Researcher: The target is a TfoX N-terminal domain protein from Collimonas: MSRNDAIIDYIRELLEPFGAISARRMFGGYGIYHDSVMIGLVADSTLFLKTDELTRPQFAAAGCRPFVTESKGKPIEMSYWSAPEDAMDSANAMTPWARLAYAAAVRKANAKPAPKASKTRSR

The starting binder is a nanobody, numbered sequentially along its chain: QVKLEESGGGSVQAGGSLRLSCAASGHISRIYVMGWFRQVPGKEREGVARIRSSDGRTWYADSVRDRFTISQDNAKNTVYLQMNSLKLEDTAIYYCTLIQGDPNRRTRLELVWGQGTQVTVSS

The two are predicted to dock like this:
Amino acid sequence: MSRNDAIIDYIRELLEPFGAISARRMFGGYGIYHDSVMIGLVADSTLFLKTDELTRPQFAAAGCRPFVTESKGKPIEMSYWSAPEDAMDSANAMTPWARLAYAAAVRKANAKPAPKASKTRSR
Amino acid sequence: QVKLEESGGGSVQAGGSLRLSCAASGHISRIYVMGWFRQVPGKEREGVARIRSSDGRTWYADSVRDRFTISQDNAKNTVYLQMNSLKLEDTAIYYCTLIQGDPNRRTRLELVWGQGTQVTVSS
């Protein structure tokens, strides 16, 4: 069991009131799943939670930062943002943020219908 | 920096008992998780037991449930692992762990490993 597995155990306990999670290995970290959707990721021992346009302002107001991978050239904007510092201190504090992450993940999964004529907007 | 000092390992016959201790020193936050992992040569490390400092909530691997008991002395930042009814399969290097928020970046988790202590169970 690696260093990352011990961190996953901690994150599982932190998310316990929210619900069960599973982890899958990814490049340099883990993807965190609930109800078969990815709600977060762990990279560099840091938990990042799924956001979207509806929830991202709350994360920004809490001082959270987007997950950024260093690739050749520019940083890449990601829809995953760090968890608030206060949320890392207790499962009760983390739960509302985990619910926001799950809601964002579900909205993304539901927003991918087959393409069809829309009113005048493009996505 | 955090240091973990382990003690209590050794050799014992099957059916016997051992008690491991692990004391944490250095910068220790109010909320942390301590516990043990073990490693059999040629296999990955596996979690054995952990305890959360704030409320004493414990977790045990199924293979040790009802035989091992983890406890804590929060005044000394020390945890104990009482290992009863030891089996040949419990032979391993036991590593104390501590996980807490990084004092400089609380959204990042710090995982500290002890040096490891050998437990050998013979028939």

How does it sit?

Modeller: Every structure and outcome here is a computed prediction, untested by experiment. The binder's CDR1, CDR2 and framework meet the target's N-terminal region, including helical Ala6, Tyr10 and Glu13. CDR3 touches that helix too, and reaches target Asp44, Ser45 and the stretch from Glu85 to Asp89.

Researcher: Does the CDR3 replacement p.Leu109Val make a stronger binder, a weaker one, or no change?

Modeller: Weaker, by prediction. Leucine rests against target Tyr10 and Met88, with a backbone hydrogen bond to Ser45. Valine yields no reliable pose, perhaps because it is too short to fill that space.

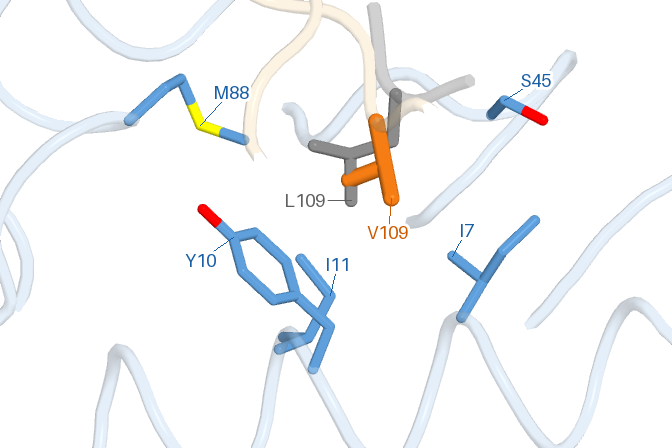
The replacement p.Leu109Val, old side chain gray and new orange, with target residues including Tyr10, Ser45 and Met88 in blue. Only one of the repeated predictions is pictured each time, with dashes for its possible hydrogen bonds; a bond that most other predictions lack is treated as absent in the text.

Researcher: Your verdict on p.Arg57Asn in CDR2: tighter, looser or the same?

Modeller: About the same predicted binding. The salt bridge to target Glu16 goes and asparagine finds no lasting partner, so that bridge seems dispensable.

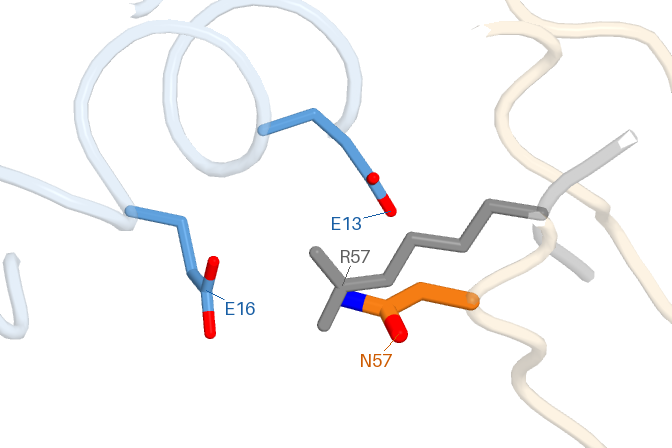
The replacement p.Arg57Asn, with target Glu13 and Glu16.

Researcher: True or false: p.Leu109His favors binding relative to the incumbent, our best design so far.

Modeller: False; it is expected to disfavor binding. No dependable placement emerges. The polar ring probably suits target Tyr10 and Met88 less well than leucine does.

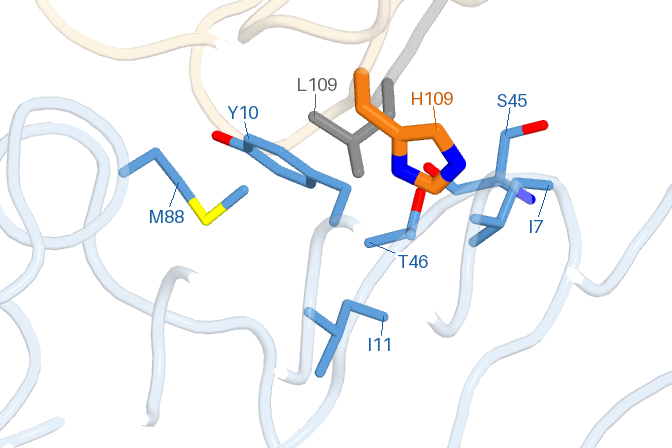
The replacement p.Leu109His, with target Tyr10, Ser45 and Met88.

Researcher: Does p.Arg50Ile in CDR2 favor or disfavor binding?

Modeller: Neither, as modelled. Isoleucine still touches target Asp9 but gives up salt bridges to Asp9 and Glu13, while binder Arg45 and Leu111 lose packing near the target's N-terminus. Those contacts apparently add little overall.

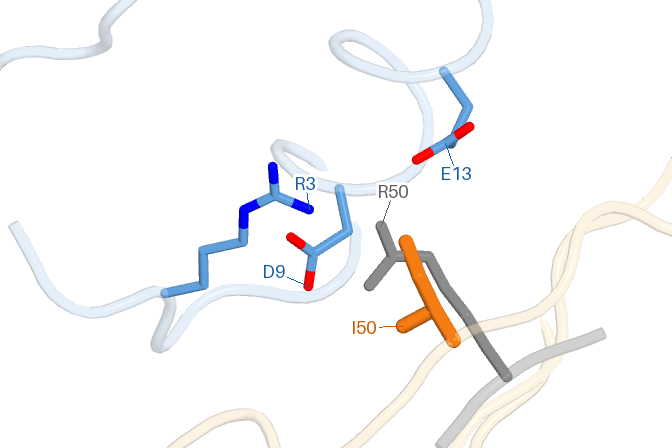
The replacement p.Arg50Ile, with target Arg3, Asp9 and Glu13.

Researcher: How would you sort p.Thr107Ser in CDR3: stronger, weaker or unchanged?

Modeller: Essentially unchanged in the prediction. Packing against target Glu85 gives way to a backbone hydrogen bond with Leu47, possibly an even trade.

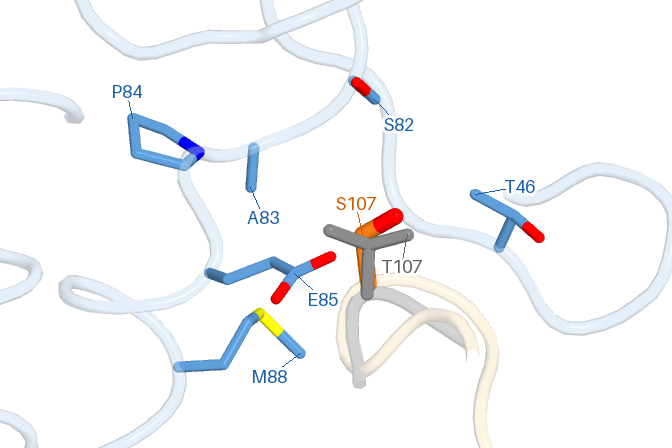
The replacement p.Thr107Ser, with target Thr46, Pro84 and Glu85.

Researcher: Tighter, looser or the same for p.Val33Ile in CDR1?

Modeller: Computed binding is about the same. The larger side chain keeps target Tyr10 and reaches Glu13. Binder Arg52 and Arg106 gain polar contacts, while Arg45 leaves target Met1. Extra contacts need not improve a design.

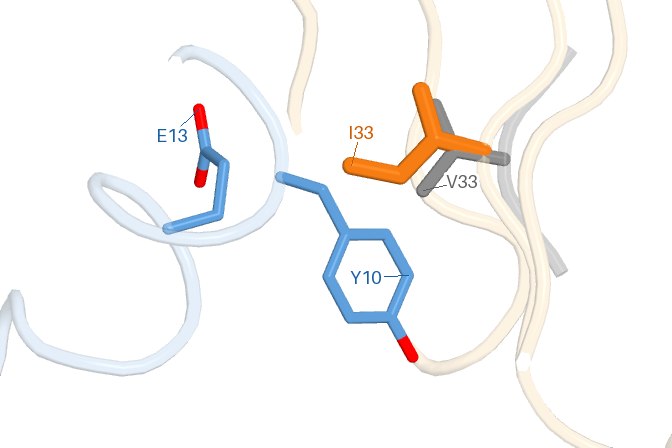
The replacement p.Val33Ile, with target Tyr10 and Glu13.

Researcher: True or false: p.Leu109Glu favors binding.

Modeller: False; predicted binding worsens, and the pose is uncertain. Burying a charge where leucine meets target Tyr10 and Met88 would likely be costly.

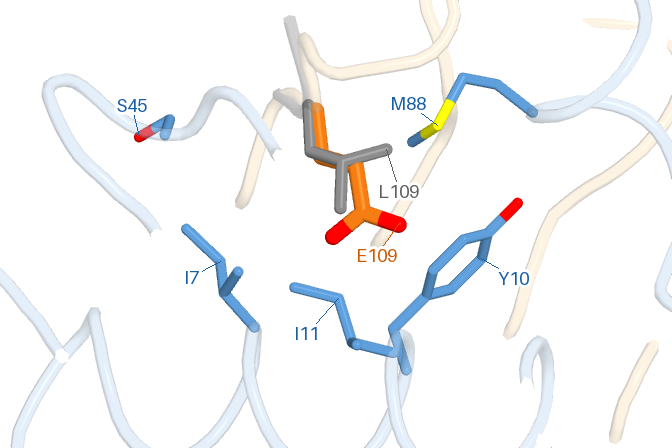
The replacement p.Leu109Glu laid onto the earlier design's pose, with target Tyr10, Ile11 and Met88.

Researcher: Does p.Arg108Gln in CDR3 help or hurt binding?

Modeller: It is predicted to hurt, so the starting design remains the incumbent. Arginine pairs with target Asp44, despite the target's positive Arg3 nearby. Neutral glutamine gives no trustworthy pose, suggesting the salt bridge outweighs that repulsion.

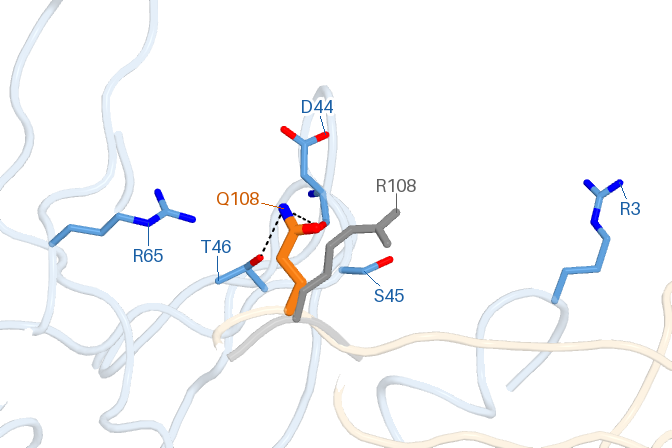
The replacement p.Arg108Gln, with target Arg3 and Asp44.

Researcher: Stronger, weaker or unchanged with p.Ile99Asn in CDR3?

Modeller: Stronger, as modelled, and this design becomes the incumbent. Isoleucine lies against target Ile7 and Tyr10; asparagine keeps Tyr10 and hydrogen-bonds to the backbone of Ala6, which may fix the loop against the helix. Among other shifts, binder Val33 and Arg52 gain contacts with target Glu13, while packing against target Met1 and Arg3 is lost.

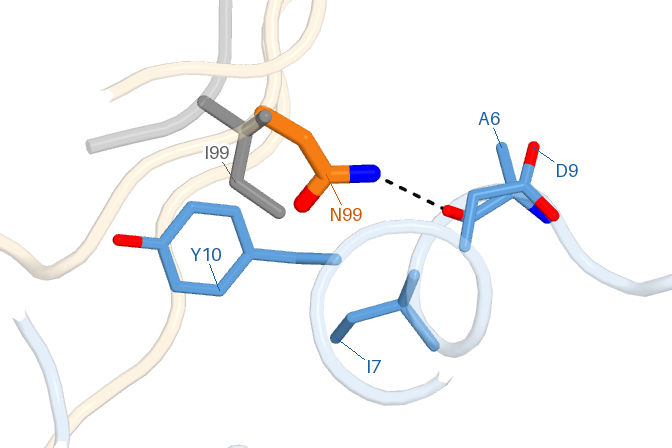
The replacement p.Ile99Asn, with target Ala6, Ile7 and Tyr10.

Researcher: What is the verdict on p.Arg108Asn?

Modeller: Looser predicted binding. In the incumbent, arginine holds target Asp44 through a salt bridge and a hydrogen bond to its backbone. Asparagine bonds to target Thr46 instead. As with glutamine, the missing charge is a plausible cause.

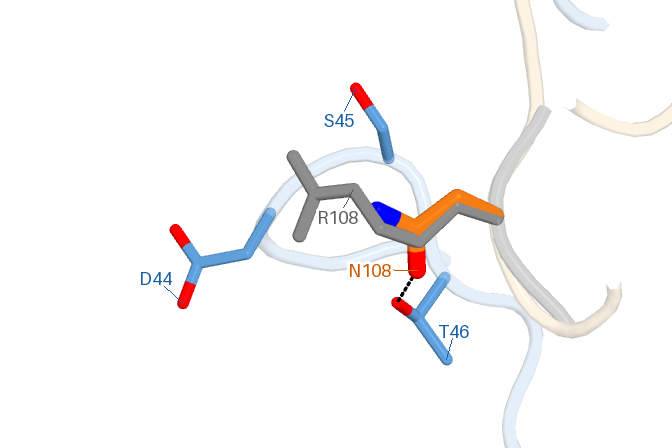
The replacement p.Arg108Asn, with target Asp44, Ser45 and Thr46.

Researcher: True or false: p.Val33Asn improves on the incumbent.

Modeller: False; computed binding weakens. Valine sits against target Tyr10 and Glu13, which asparagine only grazes, and binder Arg52 loses its salt bridges. New contacts from binder Arg30 and Tyr32 apparently fail to compensate. Since isoleucine is tolerated, this position seems to prefer nonpolar side chains.

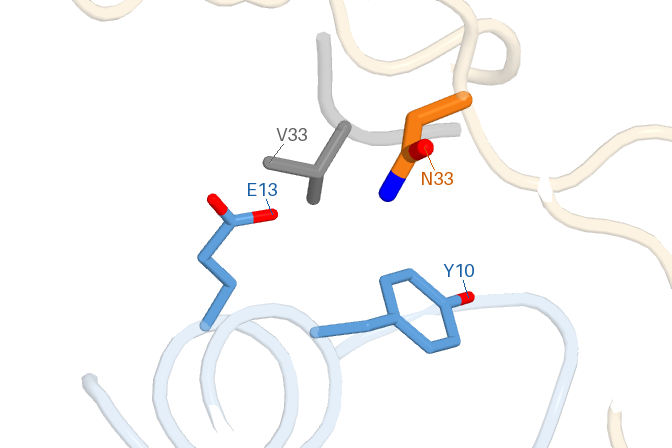
The replacement p.Val33Asn, with target Tyr10 and Glu13.

Researcher: Does p.Asp102Ser in CDR3 favor or disfavor binding?

Modeller: It favors binding in the prediction, and joins Asn99 in the incumbent. Neither residue makes a stable target contact, so direct interactions don't explain it. Elsewhere, binder Thr107, Arg108 and Leu109 gain contacts with target Leu47, Ser45 and Val42 respectively, though Arg108 loses its bond to Asp44's backbone. Removing a negative charge may help against an acidic surface, or the loop may settle differently.

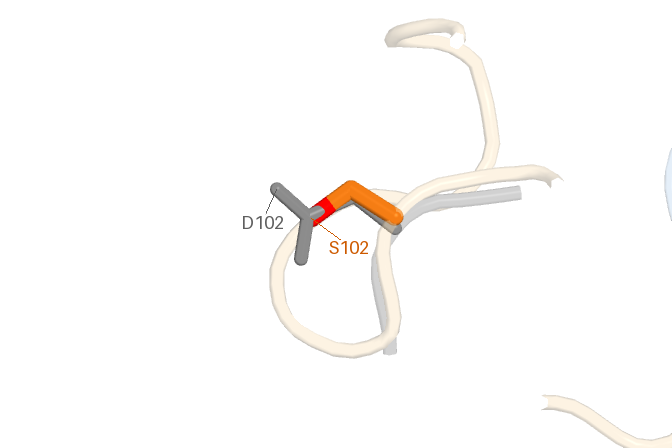
The replacement p.Asp102Ser, with no target residue near enough to draw.

Researcher: Where does p.Arg106Gly in CDR3 fall: stronger, weaker or unchanged?

Modeller: Far weaker, by prediction. Arginine lies against target Glu85 and Asp89 and forms salt bridges with both. With glycine, no convincing pose appears; lost charge pairing and a floppier loop could both contribute.

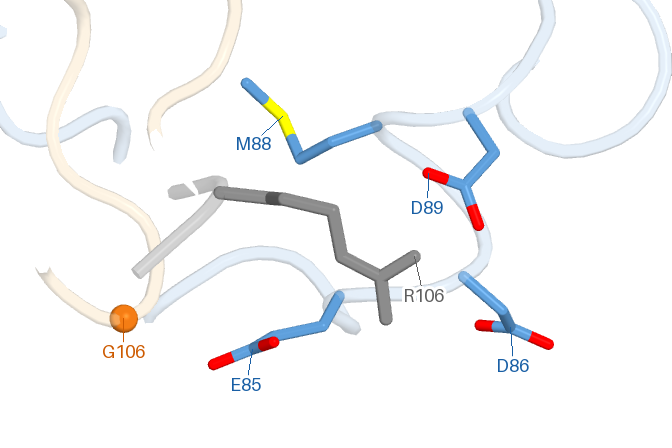
The replacement p.Arg106Gly laid onto the earlier design's pose, with target Glu85 and Asp89.

Researcher: Tighter, looser or the same with p.Asn99Thr?

Modeller: Much looser, as computed. Threonine touches target Ile7 and Tyr10, as isoleucine does, but lacks the hydrogen bond to Ala6. Other contacts shift too, including binder Val33 leaving target Glu13. Polarity alone seems insufficient: the reach and geometry of asparagine's amide probably matter.

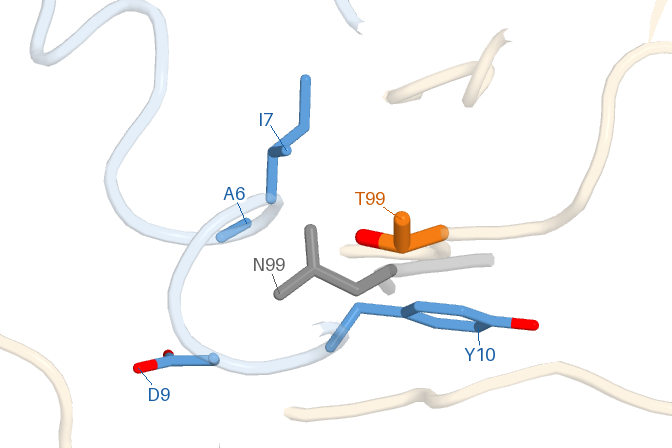
The replacement p.Asn99Thr, with target Ala6, Ile7 and Tyr10.

Researcher: True or false: p.Gly101Arg in CDR3 favors binding.

Modeller: True, in the prediction, and it is kept. Glycine merely brushes target Tyr10. Arginine forms salt bridges with target Glu85 and Asp89, hydrogen-bonds to Glu85's backbone and lies against Met88 and Asp89. A long, positive side chain suits this acidic patch, apparently outweighing contacts lost by binder Arg52, Arg106 and Thr107.

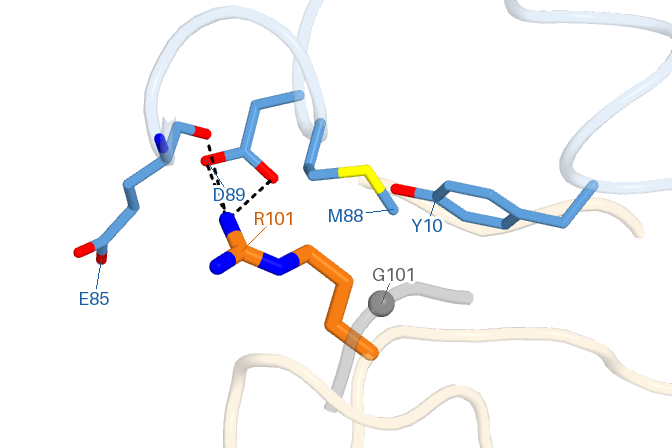
The replacement p.Gly101Arg, with target Tyr10, Glu85, Met88 and Asp89.

Researcher: Which design is best overall?

Modeller: The one carrying p.Ile99Asn, p.Asp102Ser and p.Gly101Arg, predicted to be far better than the start, with a confidently modelled interface: QVKLEESGGGSVQAGGSLRLSCAASGHISRIYVMGWFRQVPGKEREGVARIRSSDGRTWYADSVRDRFTISQDNAKNTVYLQMNSLKLEDTAIYYCTLNQRSPNRRTRLELVWGQGTQVTVSS

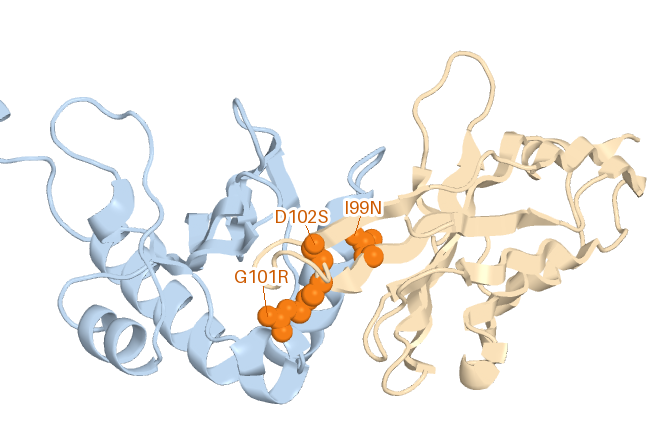
The final complex, target pale blue and binder pale orange, with changed side chains as orange spheres.

Researcher: What does this target want from a binder?

Modeller: The predictions favor an interface carried mainly by CDR3. They favor arginines at binder positions 101 and 106 facing target Glu85 and Asp89, and another at 108 for target Asp44. Around target Tyr10, they prefer leucine at binder position 109, valine or isoleucine at 33, and asparagine at 99 to reach the helix backbone. Serine is preferred over aspartate at 102.

Binder positions 50, 57 and 107 look more forgiving, though each has only one replacement as evidence. The predictions argue against shortening Leu109, putting polar side chains at 109 or 33, removing the charge at 106 or 108, and trading Asn99's amide for threonine's hydroxyl.